Mutations in a nanobody modeled against an ABM domain-containing protein

Target, an ABM domain-containing protein from Alphaproteobacteria: MQSLLVGMAPHCRAEPGNLRWDIWQDPSHDGRYVIDELYVDIAGLEAHRTTPHYLDYLGRIPDLADRMAFIVGPVDVR

Starting nanobody (VHH), numbered sequentially like the target: QVQLQESGGGLVQPGGSLRLSCAASGSTFGIDGMGWYRQVPGKERELVATIYRSGIIRFADSARGRFTISRGNAKNTVYLQMNNLKPEDTAVYYCWSEGLSPIITLTWGQGTQVTVSS

This is the structural model for those sequences.
């Protein structure tokens, strides 16, 4: 799991619409990761979900983890 | 919840054609992306093709030029036309969907076997 997420990071960060791709690990739960993503706009997020590296990730994840993902808006974001 | 039902798999000779269908049911109005992955035993699922409500289409290099993906009028059914099939196309083909509201939800079908006899 960790190697998959770390391997994706350069590709995700190279996307024109990406502003952030940070990988966090829960210190109290081995194997739980949180990805903090930020995009310039909705079109940037849509483009991310059509990339080869995202689609490859989707093919790998069923055997690695349970996934939960949300689309949220900024309140106070740096 | 979304349920996906695949159909159209089977046995075919090299050079032959198959058409796979996938129908989504349940809470379908949030679905954006639909498509197909395939899996050979002992390997990870690999992309074949996806299509989005916007009309964007993505193919794996192995499928480009031989396969066509399309989406039905209600946008809840996806079709994969596979032409010029080769033994290396033998796999279980999984329908896949991605829903966007308010939670991003991934759904996989049960899979349909495609066998290309050499």
């Amino acid at each position: 799991m960790q190697s998959l997420l770390v391997g994706m990071a350069p590709h995700c960060r190279a996307e024109p619409g990406n502003l952030r791709w940070d990988i966090w690990q829960d210190p109290s739960h081995d194997g739980r990761y949180v990805i903090d993503e930020l995009y310039v706009d909705i079109a940037g997020l849509e483009a991310h979900r059509t990339t080869p590296h995202y689609l490859d990730y989707l093919g790998r994840i069923p055997d690695l983890a349970d996934r939960m993902a949300f689309i949220v808006g900024p309140v106070d974001v740096r | 919840q979304v349920q996906l039902q695949e159909s159209g798999g089977g046995l075919v000779q090299p050079g032959g054609s198959l058409r796979l269908s996938c129908a989504a049911s349940g809470s379908t109005f949030g679905i954006d992306g639909m498509g197909w992955y395939r899996q050979v035993p002992g390997k990870e699922r690999e992309l074949v093709a996806t299509i989005y409500r916007s009309g964007i289409i993505r193919f794996a290099d192995s499928a480009r030029g031989r396969f066509t993906i399309s989406r039905g009028n209600a946008k809840n059914t996806v079709y994969l036309q596979m032409n010029n099939l080769k033994p290396e196309d033998t796999a279980v083909y999984y329908c896949w969907s991605e829903g966007l509201s308010p939670i991003i939800t991934l759904t996989w079908g049960q899979g349909t076997q495609v066998t290309v006899s050499s």

All structures and binding outcomes here are predictions from modeled interfaces, not measurements.

Step 1 makes L100I, I104T and L106K in CDR3 of the starting design, the first parent. Binder L100 rests against target R49, and L106 against target L58 and R67. I104 touches target A69 and I71, with a backbone hydrogen bond to A69. The variant is flagged for a large predicted affinity loss, and the parent stays. It cannot be placed reliably on the target, although repulsion between the lysine and target R67 is a plausible factor.

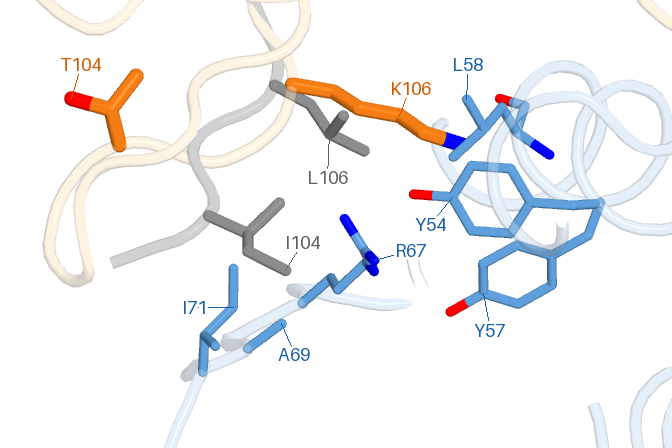
L106K and I104T overlaid on the parent's pose near target L58, R67, A69 and I71, with old side chains gray, new ones orange and target residues blue. The close-ups each come from a single predicted structure, whose polar contacts are dashed; the text counts only contacts that most of the models share.

Step 2 combines D32Y in CDR1 with R58N in CDR2. Binder D32 forms a salt bridge with target R49, while R58 hydrogen-bonds to target T50 and lies against it and L55. The predicted grip loosens, and the parent is kept. The pose is uncertain, but tyrosine lacks the charge that the salt bridge needs.

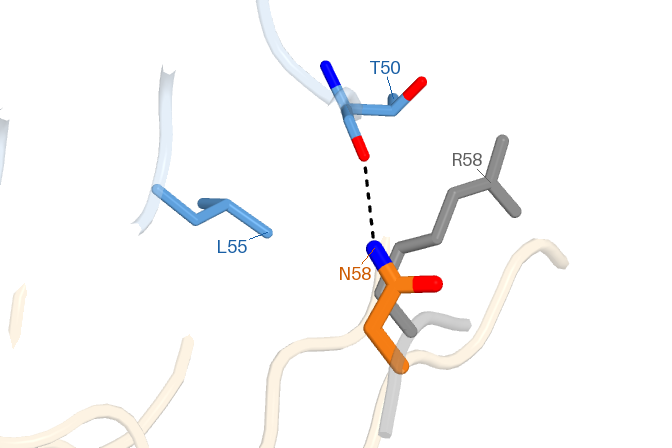
R58N beside target T50 and L55.

Step 3 pairs R58N with S54D, at a CDR2 serine that has no lasting target contact. On this prediction, the pair would weaken binding, so neither is retained. No dependable pose emerges, and their effects cannot be separated.

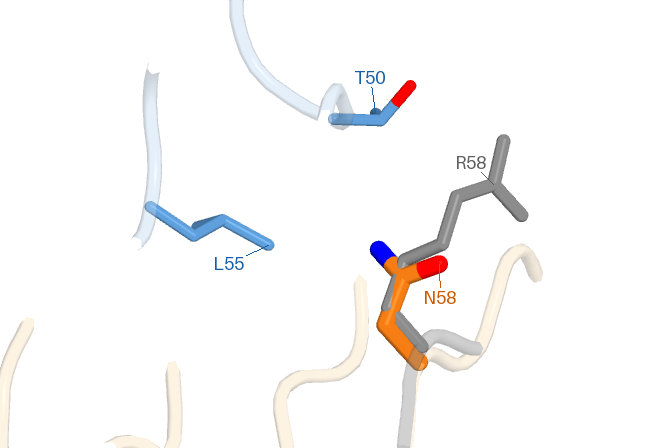
R58N with target T50 and L55.

Step 4 introduces Y52W in CDR2 and P102K and L106D in CDR3. Binder Y52 touches target T50 and hydrogen-bonds to the backbone of R49, P102 grazes target F70 and I71, and L106 meets target L58 and R67. The flag is a predicted affinity gain, and this variant becomes the parent. W52 lies across target R49 and T50, K102 makes a backbone hydrogen bond with target I71, and both D106 and the unchanged E98 form salt bridges with target R67. Binder T50 and I56 also gain contact with target L55 and T50, respectively. A broader ring, a backbone NH that proline lacks and complementary charge may each contribute.

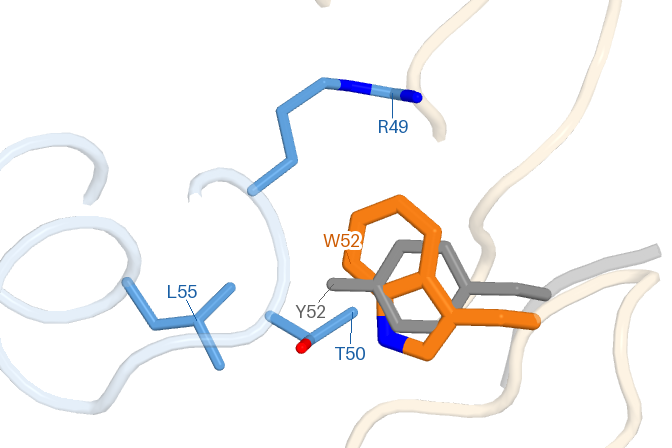
Y52W near target R49, T50 and L55.

Step 5 applies D32Y, R58S and D106S. Binder D32 and D106 pair with target R49 and R67, respectively, and R58 contacts target T50 and L55. The modeled grip loosens sharply, and the parent stands. No binding position is trustworthy, though losing the charge partner of target R49 may again matter.

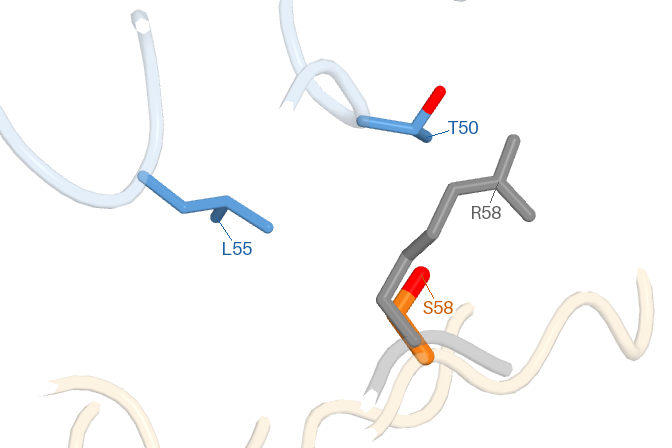
R58S near target T50 and L55.

Step 6 makes W96M, L100M and I104V in CDR3. Binder W96 touches target L58, L100 touches target R49 and I71, and I104 sits on target A69 and I71. Binding is predicted to be weaker, so the parent remains. The new residues keep these contacts and M100 adds target E46, but binder T50 loses target L55. The smaller side chains at 96 and 104 may cover their nonpolar partners less well.

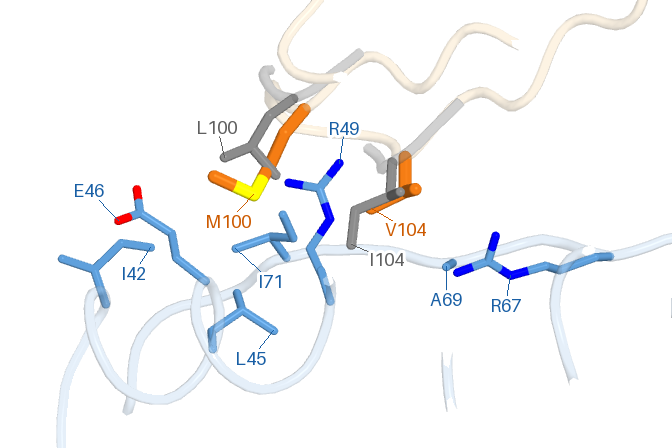
I104V and L100M near target E46, R49, A69 and I71.

Step 7 combines R58T, K102P and D106N. Binder R58 and K102 hydrogen-bond to the target backbone at T50 and I71, respectively, and D106 pairs with target R67. The flag is for little predicted change in affinity, and the parent is kept. T58 preserves its hydrogen bond and touches target P52 and L55, while N106 hydrogen-bonds to target R67 and touches L58. These contacts may offset the loss of position 102 from the interface and of the salt bridges to target R67.

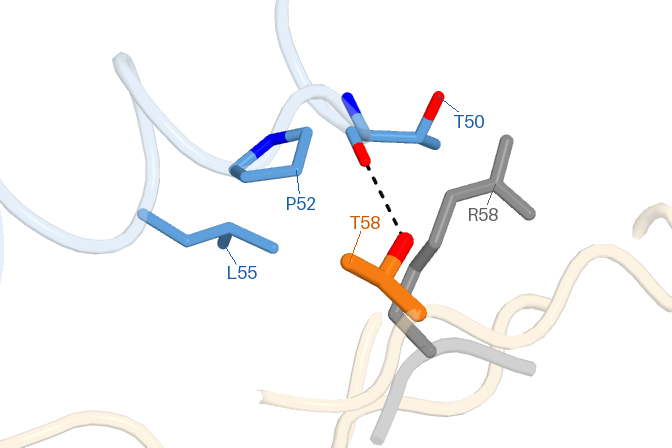
R58T among target T50, P52 and L55.

Step 8 introduces L100A and I104M, replacing the residues that lie against target R49 and I71 and against target A69 and I71, respectively. The computed grip loosens, and both are dropped. M104 keeps the isoleucine's contacts, but A100 only brushes its partners, and binder T50 loses target L55. Alanine probably leaves too much space unfilled, despite new backbone hydrogen bonds elsewhere.

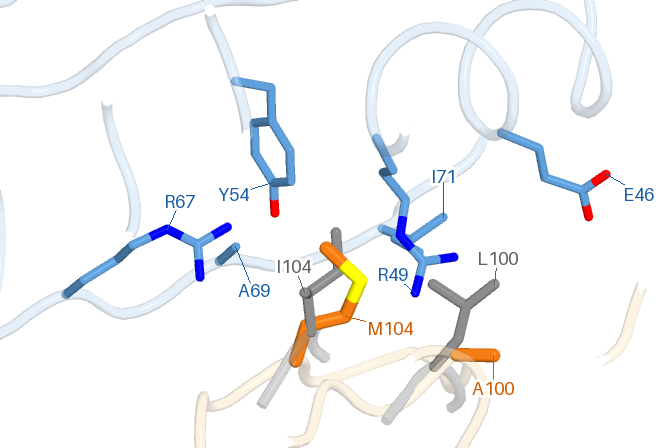
I104M and L100A near target R49, A69 and I71.

Step 9 makes R58S and I104F. Binder R58 contacts target T50 and L55, and I104 holds the backbone hydrogen bond to target A69. On this prediction, binding would be weaker, and the parent stays. The pose shifts: S58 bonds to the backbone of target R49, F104 loses A69 and merely grazes target M68, and framework E44 approaches the like-charged target D63. The phenyl ring may be too bulky for its site.

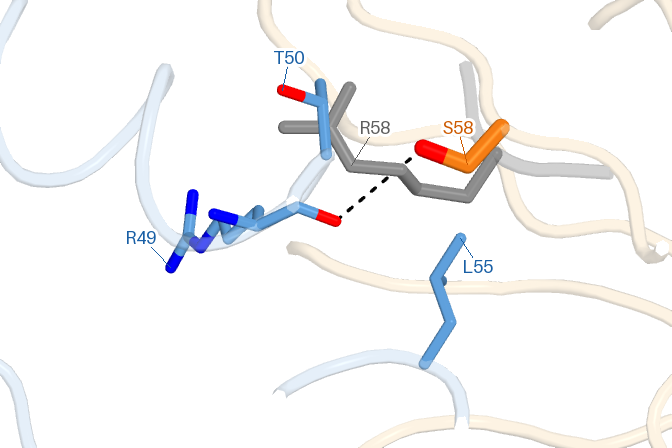
R58S near target R49, T50 and L55, with the parent overlaid on the new pose.

Step 10 places T50I and W52I in CDR2. Binder T50 touches target L55, and W52 covers target R49 and T50. The pair is flagged for a large predicted affinity loss and is not retained. Its placement is unresolved, but isoleucine may be a poor substitute for a flat aromatic face at 52.

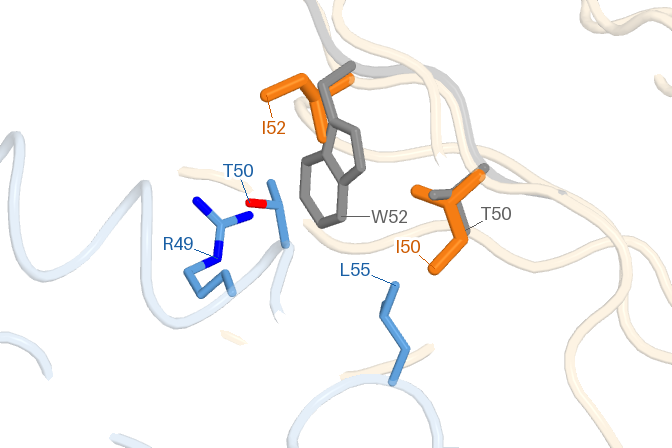
W52I and T50I overlaid on the parent's pose near target R49, T50 and L55.

Step 11 combines R58K, L100W and I104D. Binder R58 meets target T50 and L55, L100 meets target R49 and I71, and I104 meets target A69 and I71. The predicted grip loosens greatly, leaving the parent in place. No reliable pose is found; a charge against nonpolar target A69 and I71 could be costly, as could tryptophan's bulk.

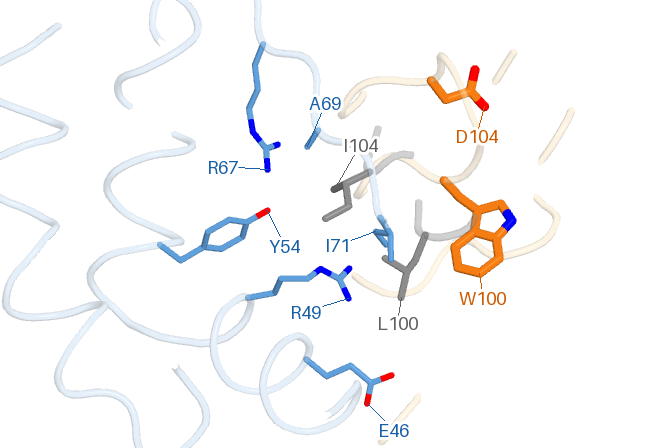
I104D and L100W overlaid on the parent's pose near target R49, A69 and I71.

Step 12 applies D32E, E98T and I103L. Binder D32 pairs with target R49, and I103 touches target F70. E98, in CDR3, forms salt bridges with target R49 and R67 and hydrogen-bonds to Y54. Binding is predicted to be much weaker, and the parent is kept. The complex is too uncertain to interpret, but short, neutral threonine is unlikely to sustain the glutamate's network.

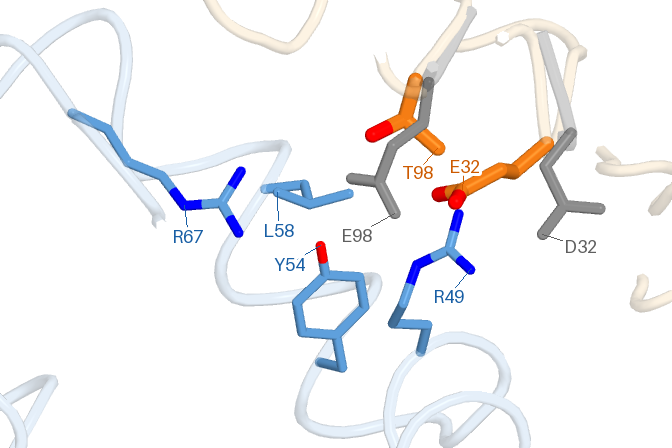
E98T and D32E overlaid on the parent's pose near target R49, Y54 and R67.

Step 13 makes G99T and L100F in CDR3. Binder G99 has no persistent contact, and L100 touches target R49 and I71. The flag is a predicted affinity gain, making this variant the parent. F100 extends to target I42, L45 and E46 while keeping the leucine's partners, T99 only skims target R49, and I104 loses its packing against target A69. The ring probably fills a partly nonpolar recess, although neither mutation is tested alone.

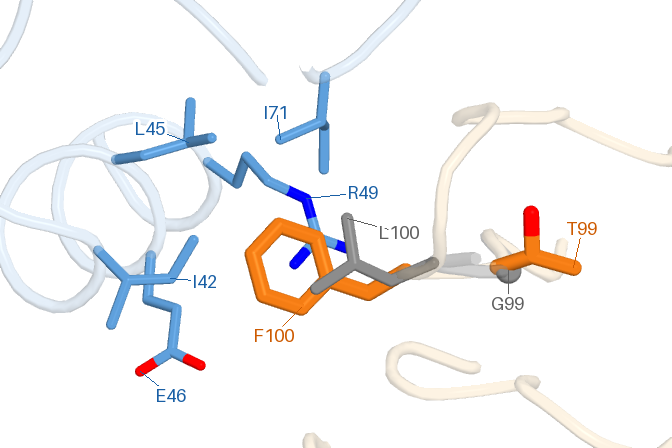
L100F and G99T among target I42, L45, E46, R49 and I71.

Step 14 introduces R58N, S101G and I103T. Binder R58 contacts target T50 and L55, S101 grazes target I71, and I103 touches target F70. The modeled grip neither tightens nor loosens appreciably, and the parent stays. N58 keeps the hydrogen bond to the backbone of target T50 and the contact with L55, while G101 and T103 keep their predecessors' partners. This suggests that arginine is dispensable at 58, and that R58N's companions may have mattered in steps 2 and 3.

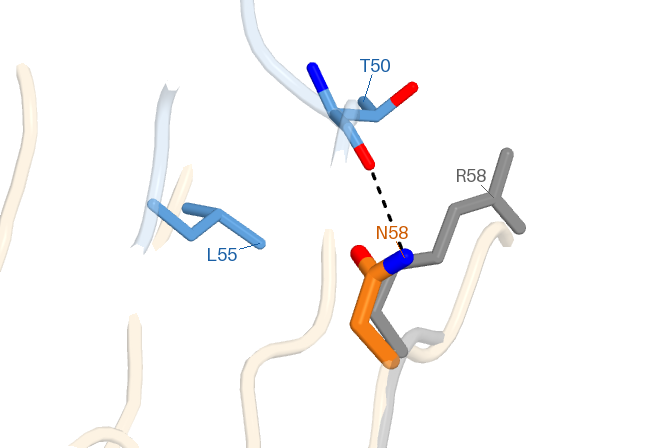
R58N next to target T50 and L55.

Step 15 pairs I104V with D106F. Binder I104 touches target I71 and bonds to the backbone of A69, and D106 pairs with target R67. On this prediction, the pair would weaken binding, so the parent remains. V104 keeps the backbone bond, F106 lies against target Y54, L58 and R67, and binder T50 loses target L55. The added packing apparently does not replace a polar partner for target R67.

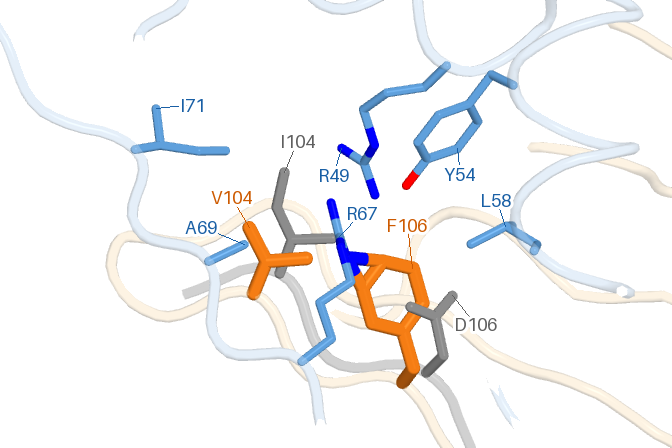
I104V and D106F near target Y54, L58, R67, A69 and I71.

Step 16 makes F100W, S101T and D106E. Binder F100 occupies the recess around target L45, S101 grazes target I71, and D106 pairs with target R67. The variant is flagged for a large predicted affinity loss and is discarded. W100 and T101 keep the same partners, and E106 pairs with target R67 and touches L58, while binder E98 loses its bridge to R67. The contacts do not explain so large a drop, though the longer acid may displace E98 and tryptophan may crowd the recess.

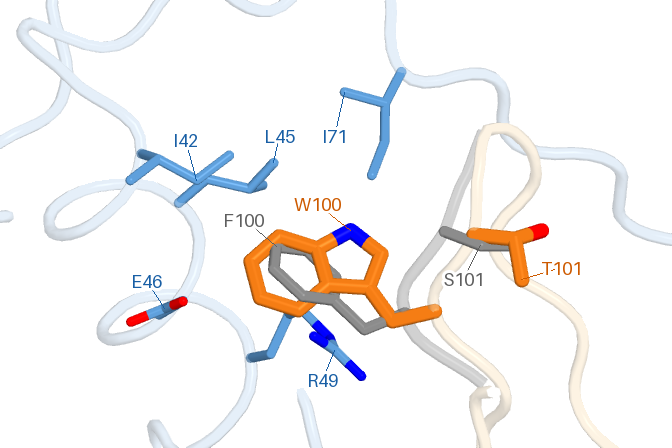
F100W and S101T among target I42, L45, E46, R49 and I71.

Step 17 combines G30N in CDR1 with I103T and D106S. Binder G30 makes no stable contact, I103 touches target F70, and D106 pairs with target R67. The predicted grip tightens, and all three are kept. N30 has no stable contact either, T103 still touches target F70, and S106 hydrogen-bonds to target R67. These contacts leave the gain unexplained, although the retained bridge from binder E98 to target R67 may make a second acid unnecessary.

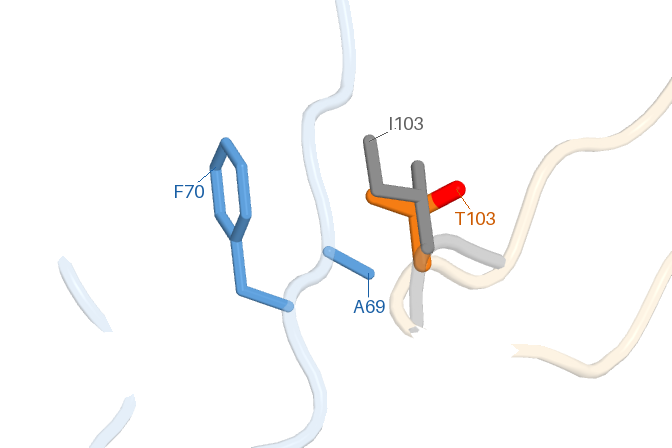
I103T beside target A69 and F70.

This variant is the best overall, with a confidently modeled interface and far stronger predicted binding than the start. It carries G30N, Y52W, G99T, L100F, P102K, I103T and L106S.

Final nanobody: QVQLQESGGGLVQPGGSLRLSCAASGSTFNIDGMGWYRQVPGKERELVATIWRSGIIRFADSARGRFTISRGNAKNTVYLQMNNLKPEDTAVYYCWSETFSKTITSTWGQGTQVTVSS

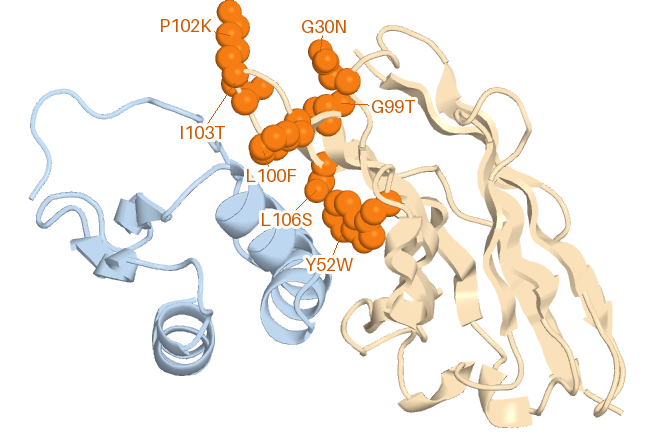
The final complex, with the target pale blue, the binder pale orange and side chains that differ from the start as orange spheres.

The predictions favor acidic partners for the target's arginines: binder D32 and E98 for R49, E98 for R67, and framework E44 for R60. They also favor aromatic and nonpolar cover, with binder W52 over target R49 and T50, F100 against target I42, L45 and I71, and Y37, L47, W96 and W108 along the helical surface spanning target L55, L58 and P62. Binder K102 and I104 pair through their backbones with the target loop at I71 and A69, and isoleucine remains the preferred side chain at 104. Position 106 suits a short polar residue that bonds to target R67, while 58 and 103 can accept smaller polar residues.

The predictions disfavor variants that replace binder D32 or E98, lose the ring at 52, put alanine or tryptophan at 100, put charge or bulk at 104, or put lysine, phenylalanine or glutamate at 106. Every step changes several residues, so each preference is an inference from combined mutations.